Tuning a minibinder against Replication factor A protein 3

The target is Replication factor A protein 3 from Petrosaviidae, or possibly one domain of it: MDTSSPAAIVNGEILNKFVGRRVRTVVQVQRNEGGMVFGQSTDGHQLTIKSAMDIPVSHFMEVYGIAEHNQTIRAEVCTDFGPNFDAKAFDGLCKLANDKFKHLFL

The starting design is a 79-residue minibinder: NRPPRTPEEDARFYMSAYLLALRALLRELDAAGGDEEARARLEEQIARVRSIIETYAAHGIGPLPVSEAEFLRQRAERQ

Structure prediction before any mutation:
């Protein structure tokens, strides 16, 4: 595994293409349960974040971690971006990073 | 053997890449002339990239401590 490469920046739509790889994404927290966060990706998919920190419901959390099956990420770092994050901008950036600007990001 | 990229270096990498993407979009906007549809699309993309840059900056995440030319050279070497 090439751990010197940047994490893939993803939304919920493309997460399944990166199973086993490090990913970077943002979710809005819907529920916290004992080290797990259940949240909605910026494009509206339901994601499960294992080994997450306890971040307030409705806050946006950036997740850096390993993508797993079933729309799940095992978190290595979580960052609380607060309740006011532009999810639409992040989703648009994911698309740009994986297409127009892939030479910069991938 | 190169050491693994840390989560902090990865975040700073993304900030560097966001700033370069912003510059590229601004150059495209300048070159678009009177094409109203292209300009509107580019302005929307620019606003989105700026929003993410501002979020990273507000959380203390700056770019990698390298010049733009050095960043691009490093990307070319990995590809």
């Amino acid at each position: 595994m090439d751990t010197s490469s940047p994490a893939a920046i993803v939304n919920g739509e493309i997460l399944n293409k990166f199973v086993g790889r490090r990913v970077r994404t943002v979710v809005q927290v819907q529920r916290n349960e004992g080290g797990m966060v259940f949240g909605q990706s910026t494009d509206g998919h339901q994601l499960t974040i294992k080994s997450a920190m306890d971040i307030p419901v409705s806050h946006f959390m950036e997740v850096y971690g390993i993508a797993e099956h079933n729309q799940t990420i095992r978190a290595e770092v979580c960052t609380d971006f607060g309740p006011n994050f532009d999810a639409k901008a992040f989703d648009g950036l994911c698309k740009l990073a994986n297409d127009k600007f892939k030479h910069l990001f991938l | 053997n190169r050491p693994p990229r840390t989560p902090e270096e990865d975040a700073r990498f993304y900030m560097s890449a966001y700033l370069l993407a912003l510059r590229a979009l601004l150059r495209e906007l300048d070159a678009a002339g009177g094409d109203e549809e292209a300009r509107a699309r580019l302005e929307e993309q620019i606003a989105r990239v700026r929003s993410i840059i501002e979020t990273y900056a507000a959380h203390g995440i700056g770019p990698l401590p390298v010049s733009e030319a050095e960043f691009l050279r490093q990307r070319a070497e990995r590809q």

All structures and effects on binding described here are computer predictions, not measurements.

What happens if the binder's third helix takes the change Arg75→Val? The calculation strongly disfavors it. Arginine hydrogen-bonds to the backbone of target Leu104 and Leu106, whereas valine makes no lasting contact. Binder Tyr14 and Ser51 also lose hydrogen bonds, so the cost may reflect a wider shift. The starting design remains the reference, the best so far, on which each mutant is built.

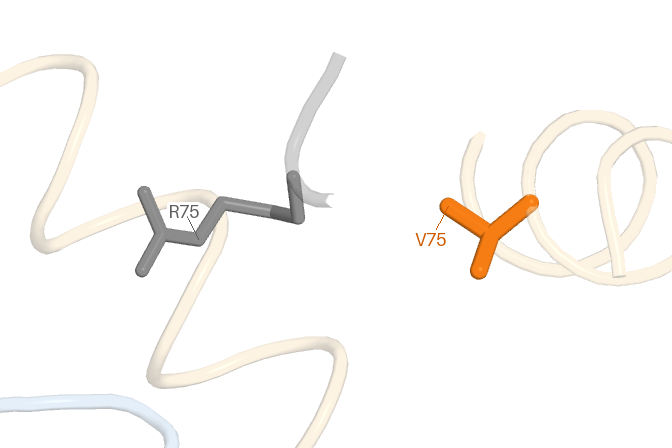
Arg75→Val, with the old binder laid onto the new pose, the old side chain gray and the new orange; target residues, blue in close-ups, are too distant to appear. Throughout, dashed lines are the polar contacts of just the one model drawn; the text goes by what most predictions agree on, which may be fewer bonds.

How does Arg5→Phe fare in the binder's opening loop? This mutant is disfavored. Phenylalanine lies against target Ser4, Ser5 and Pro6, but the hydrogen bonds to the backbone of target Thr3 and Ser4 disappear. Packing along this largely polar stretch apparently does not repay their loss.

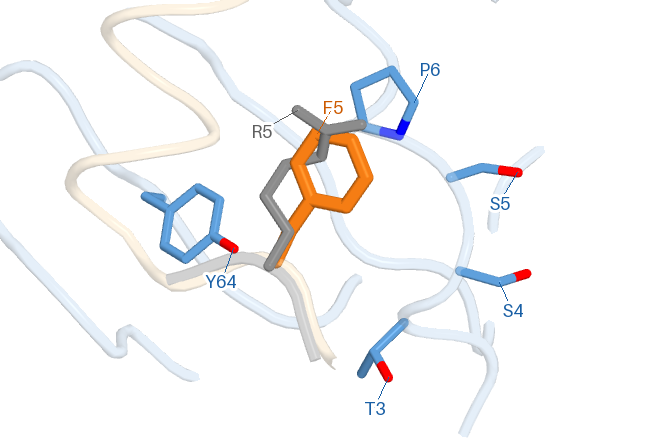
Arg5→Phe beside target Thr3, Ser4, Ser5 and Pro6.

What does a larger ring, Tyr14→Trp, do in the binder's first helix? The calculation disfavors it. Tryptophan keeps the hydrogen bond to the backbone of target Ala7 and reaches Pro6, but gives up the bond to target Ile9 and the contact with Arg24. Binder Phe13 also leaves target Phe105. The ring may be too bulky for this site.

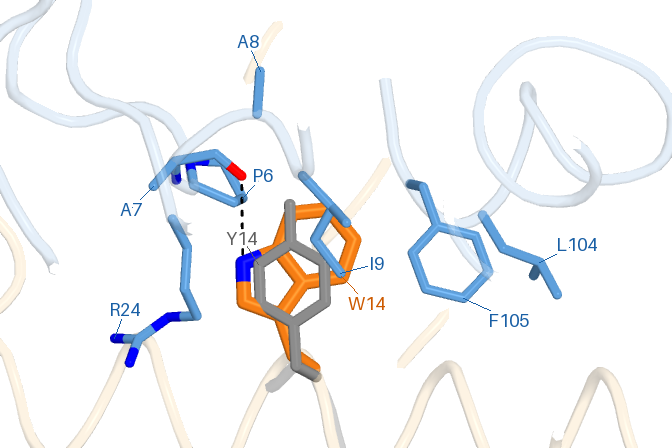
Tyr14→Trp among target Pro6, Ala7, Ile9, Arg24 and Phe105.

What about Ala11→Tyr, a turn earlier on that helix? It is strongly disfavored, and the binder can no longer be placed reliably. Alanine only grazes target Arg24, and there may be no room for a ring beside it.

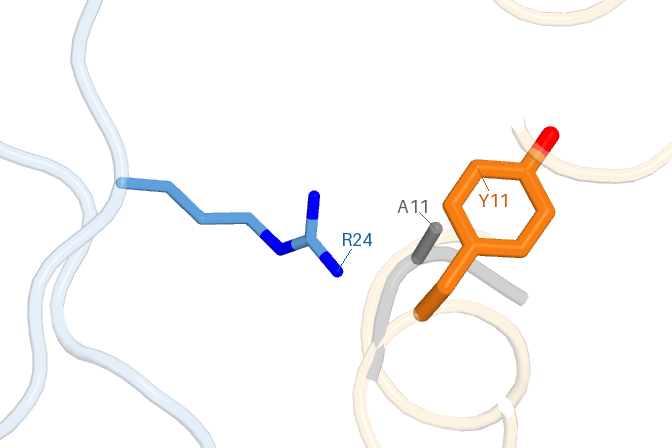
Ala11→Tyr next to target Arg24.

Does removing a methyl group, through Ala21→Gly in the first helix, matter? The calculation heavily disfavors this mutant and finds no dependable arrangement for the complex. Alanine rests against target Phe101. Glycine offers no side chain to that ring and tends to loosen helices, and either effect could contribute.

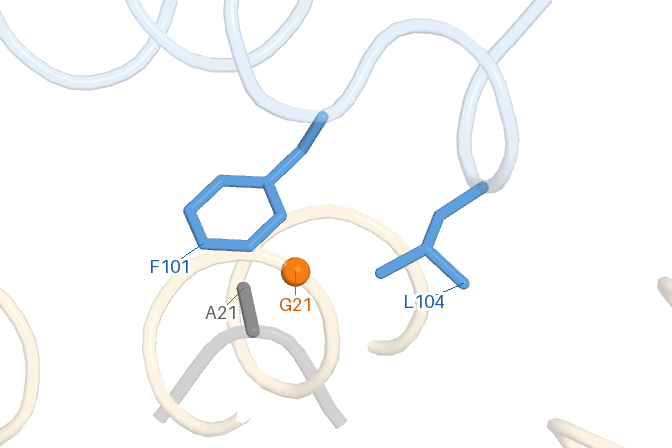
Ala21→Gly, laid onto the reference pose, near target Phe101 and Leu104.

What if binder position 14 shrinks, with Tyr14→Val? This change is favored and enters the reference. Valine gives up tyrosine's hydrogen bonds to the target backbone but still touches target Ile9 and Arg24, while binder Ala17 and Arg75 gain packing against target Leu104. Together with the tryptophan result, this suggests that a compact side chain lets the helix settle more comfortably.

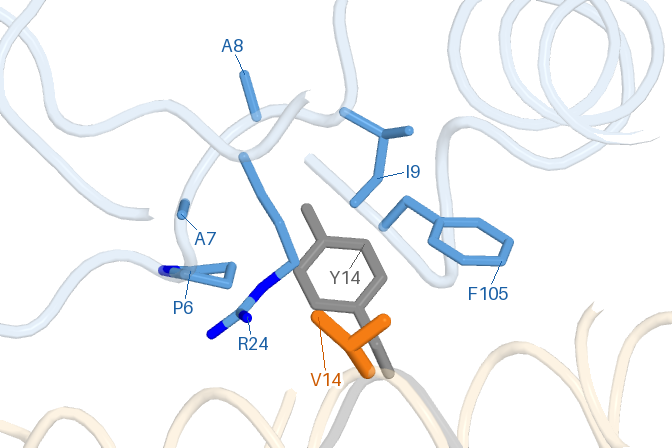
Tyr14→Val with target Ala7, Ile9, Arg24 and Phe105.

How does Arg75→Val fare now that the binder carries Val14? This time the calculation favors it, and it is carried forward. Arginine's hydrogen bonds to the backbone of target His103 and Leu106 give way to glancing contact with His103 and Leu104, while binder Arg5 gains contacts along target Thr3 to Ser5. The local contacts do not explain the reversal, but it shows that a change's outcome can depend on the rest of the sequence.

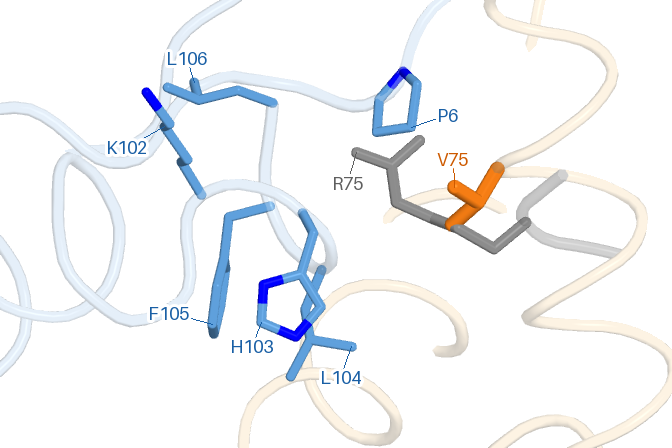
Arg75→Val near target His103, Leu104 and Leu106.

What follows from combining Arg2→Lys and Ile61→Asn in the binder's loops with Asp10→Leu in its first helix? The mutant is strongly disfavored, and its position on the target becomes uncertain. Binder Arg2 only brushes the target, but Asp10 forms a salt bridge with target Arg24 and a hydrogen bond to the backbone of Ala7, neither of which a leucine side chain can make. Asparagine also puts a polar group where isoleucine meets target Thr79 and Phe81. The blame cannot be divided among the changes.

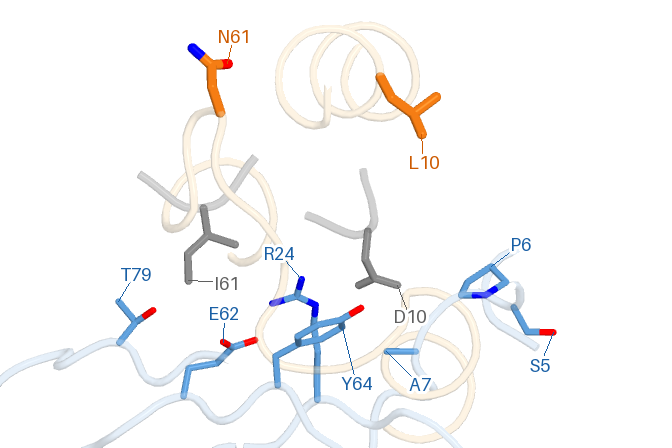
Asp10→Leu and Ile61→Asn, laid onto the reference pose, with target Ala7, Arg24, Tyr64 and Thr79.

How is Arg78→Tyr received in the binder's third helix? The calculation disfavors it. Arginine sits near the like charge of target Arg21, yet it touches target Leu106 and bonds to its backbone. Tyrosine instead bonds to the backbone of target Ser4 and lies along Ser4 to Pro6, while binder Arg5 loses packing there. The ring may be competing with the binder's own loop.

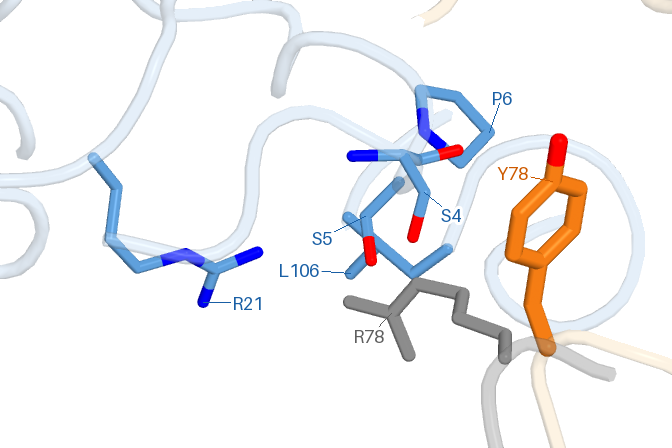
Arg78→Tyr with target Ser4, Ser5, Pro6, Arg21 and Leu106.

What if Pro3→Trp and Arg5→Tyr in the binder's opening loop accompany Glu28→Gln in its first helix? The combination is disfavored. Tryptophan gains packing against target Ser4, but tyrosine keeps none of arginine's steady contacts, and the salt bridge to target Lys100 becomes an ordinary hydrogen bond. Either loss could outweigh the gain.

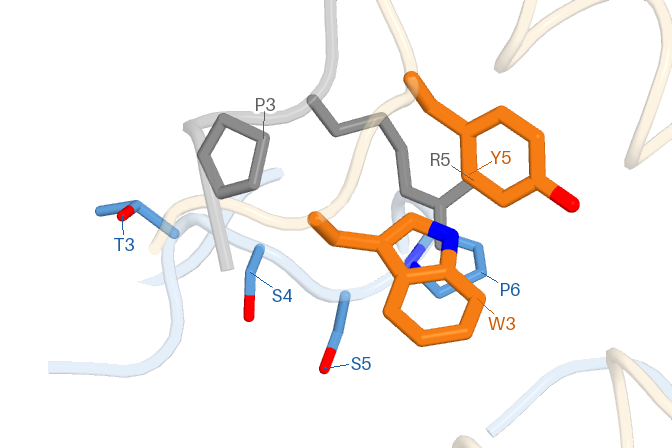
Arg5→Tyr and Pro3→Trp beside target Thr3 to Pro6.

Does swapping one hydrophobic residue for another, Leu25→Met in the first helix, make a difference? It is strongly disfavored by the calculation, which yields no trustworthy placement. Leucine sits against target Phe101. Its branched shape may suit that spot better than flexible methionine, though this contact alone does not explain so large an effect.

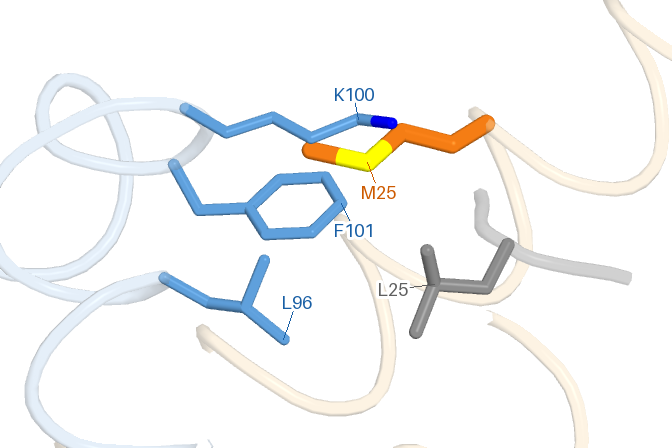
Leu25→Met, laid onto the reference pose, near target Leu96, Lys100 and Phe101.

What comes of Thr55→Phe and His59→Tyr in the binder's second helix, together with Arg78→Leu in its third? The calculation strongly disfavors the set. The new rings meet the same target residues as before, Thr79, Phe81 and Phe85, and tyrosine adds a hydrogen bond to the backbone of target Asp80. However, leucine lets go of target Leu106, and binder Arg5 loses much of its contact. These losses, or crowding by the rings, may be responsible.

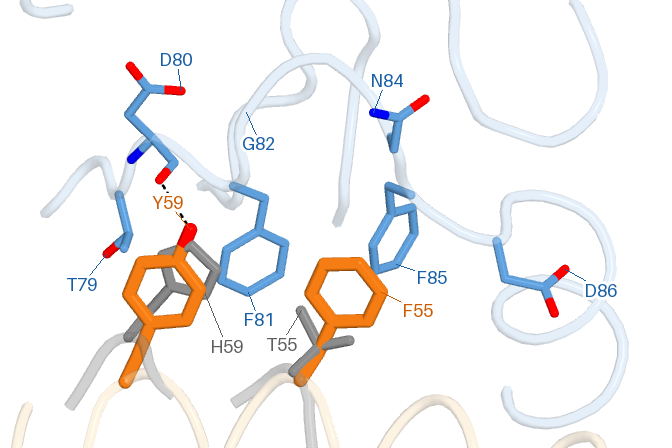
His59→Tyr and Thr55→Phe against target Thr79, Asp80, Phe81 and Phe85.

How does the binder respond to Leu25→Val in the first helix, Ser51→Val in the second and Ile61→Tyr in the following loop? This mutant is heavily disfavored and has no reliable pose. Valine may fall short of target Phe101, which leucine reaches. Binder position 51 also loses a hydroxyl near target Asp86, and tyrosine adds bulk by target Thr79 and Phe81, so no single cause can be picked out.

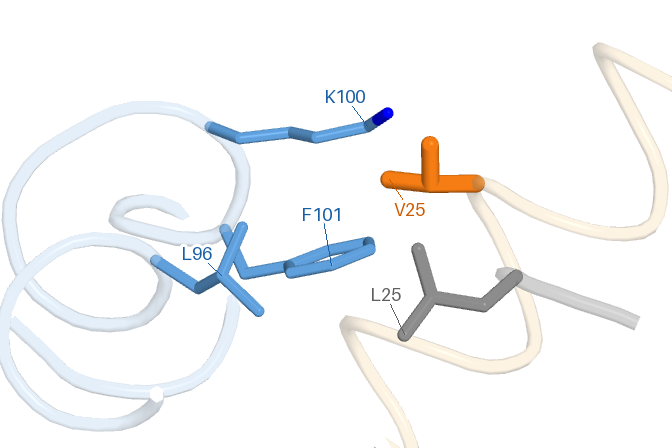
Leu25→Val, laid onto the reference pose, with target Leu96, Lys100 and Phe101.

What happens when binder position 10 changes alone, as Asp10→Phe? The calculation strongly disfavors it and cannot settle on a placement. A ring might still touch target Tyr64, but it cannot pair with target Arg24 or bond to the backbone of Ala7. As with the mutant carrying leucine here, the likely lesson is that this site needs its polar partner.

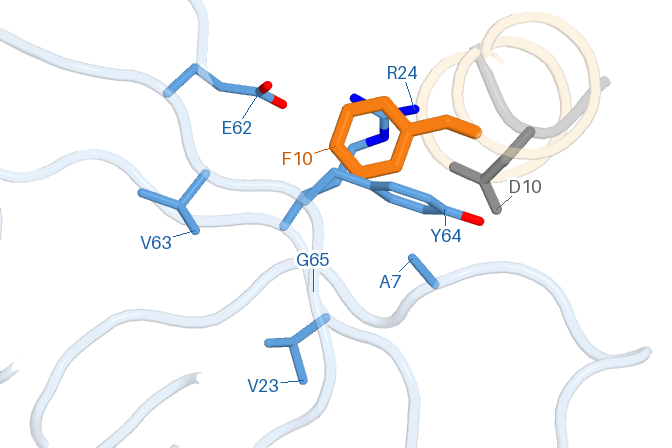
Asp10→Phe, laid onto the reference pose, among target Ala7, Arg24, Glu62 and Tyr64.

What about Tyr18→Met and Leu20→Val in the binder's first helix, with Arg48→Asp in its second? The mutant is favored, and all three changes join the reference. Methionine retains contact with target Leu93 and Phe105, as valine does with target Leu104. Aspartate still touches target Ala89, reaches Gly92 and forms a salt bridge with Lys88. Offering that lysine a negative charge in place of a positive one is a plausible benefit, although no mutant isolates it.

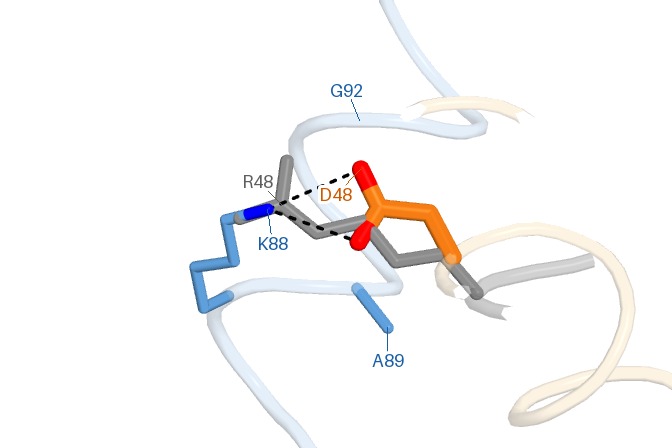
Arg48→Asp beside target Lys88, Ala89 and Gly92.

What does Phe13→Leu do in the binder's first helix? The calculation is essentially indifferent, so the reference keeps Phe13. Both side chains lean on target Pro6, which suggests that this contact does not require an aromatic ring.

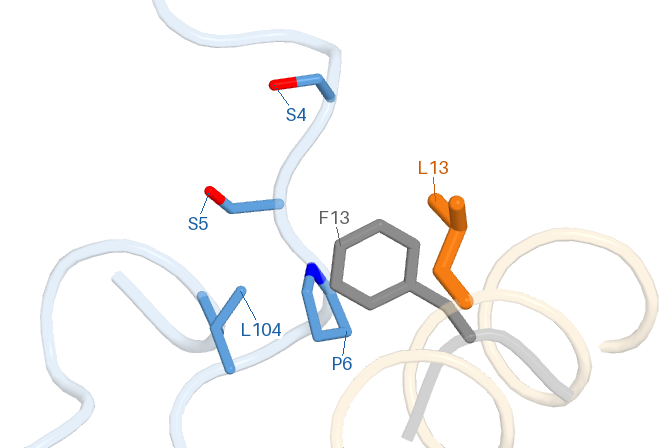
Phe13→Leu near target Ser4, Ser5, Pro6 and Leu104.

The best design overall carries Tyr14→Val, Tyr18→Met, Leu20→Val, Arg48→Asp and Arg75→Val, and the calculation strongly favors it over the start: NRPPRTPEEDARFVMSAMLVALRALLRELDAAGGDEEARARLEEQIADVRSIIETYAAHGIGPLPVSEAEFLRQVAERQ

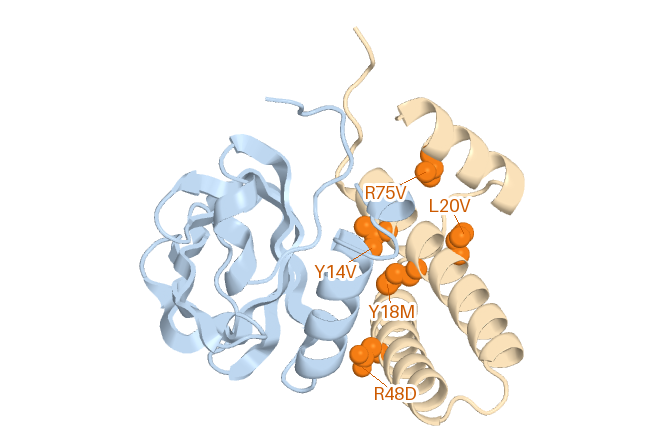
The final complex, with the target pale blue, the binder pale orange and the side chains that differ from the start as orange spheres.

The predictions favor a binder whose first helix presents closely fitted hydrophobic side chains: compact Val14 against target Ile9, Ala17, Met18 and Val20 across target Leu93, Leu104 and Phe105, and Ala21, Ala24 and Leu25 around target Phe101. On the binder's second helix, Ile52, Thr55, Tyr56 and His59 cover the patch containing target Phe81, Phe85 and Phe90. Around this core, acidic binder residues meet the target's positive charges, Asp10 with Arg24, Glu28 with Lys100, and Glu44 and Asp48 with Lys88. Arginine is preferred to the replacements tried at binder positions 5 and 78, while valine at 75 is favored only once Val14 is present.

The predictions argue against a hydrophobic residue at binder position 10, large rings at 11 or 14, glycine at 21 and even a conservative replacement of Leu25.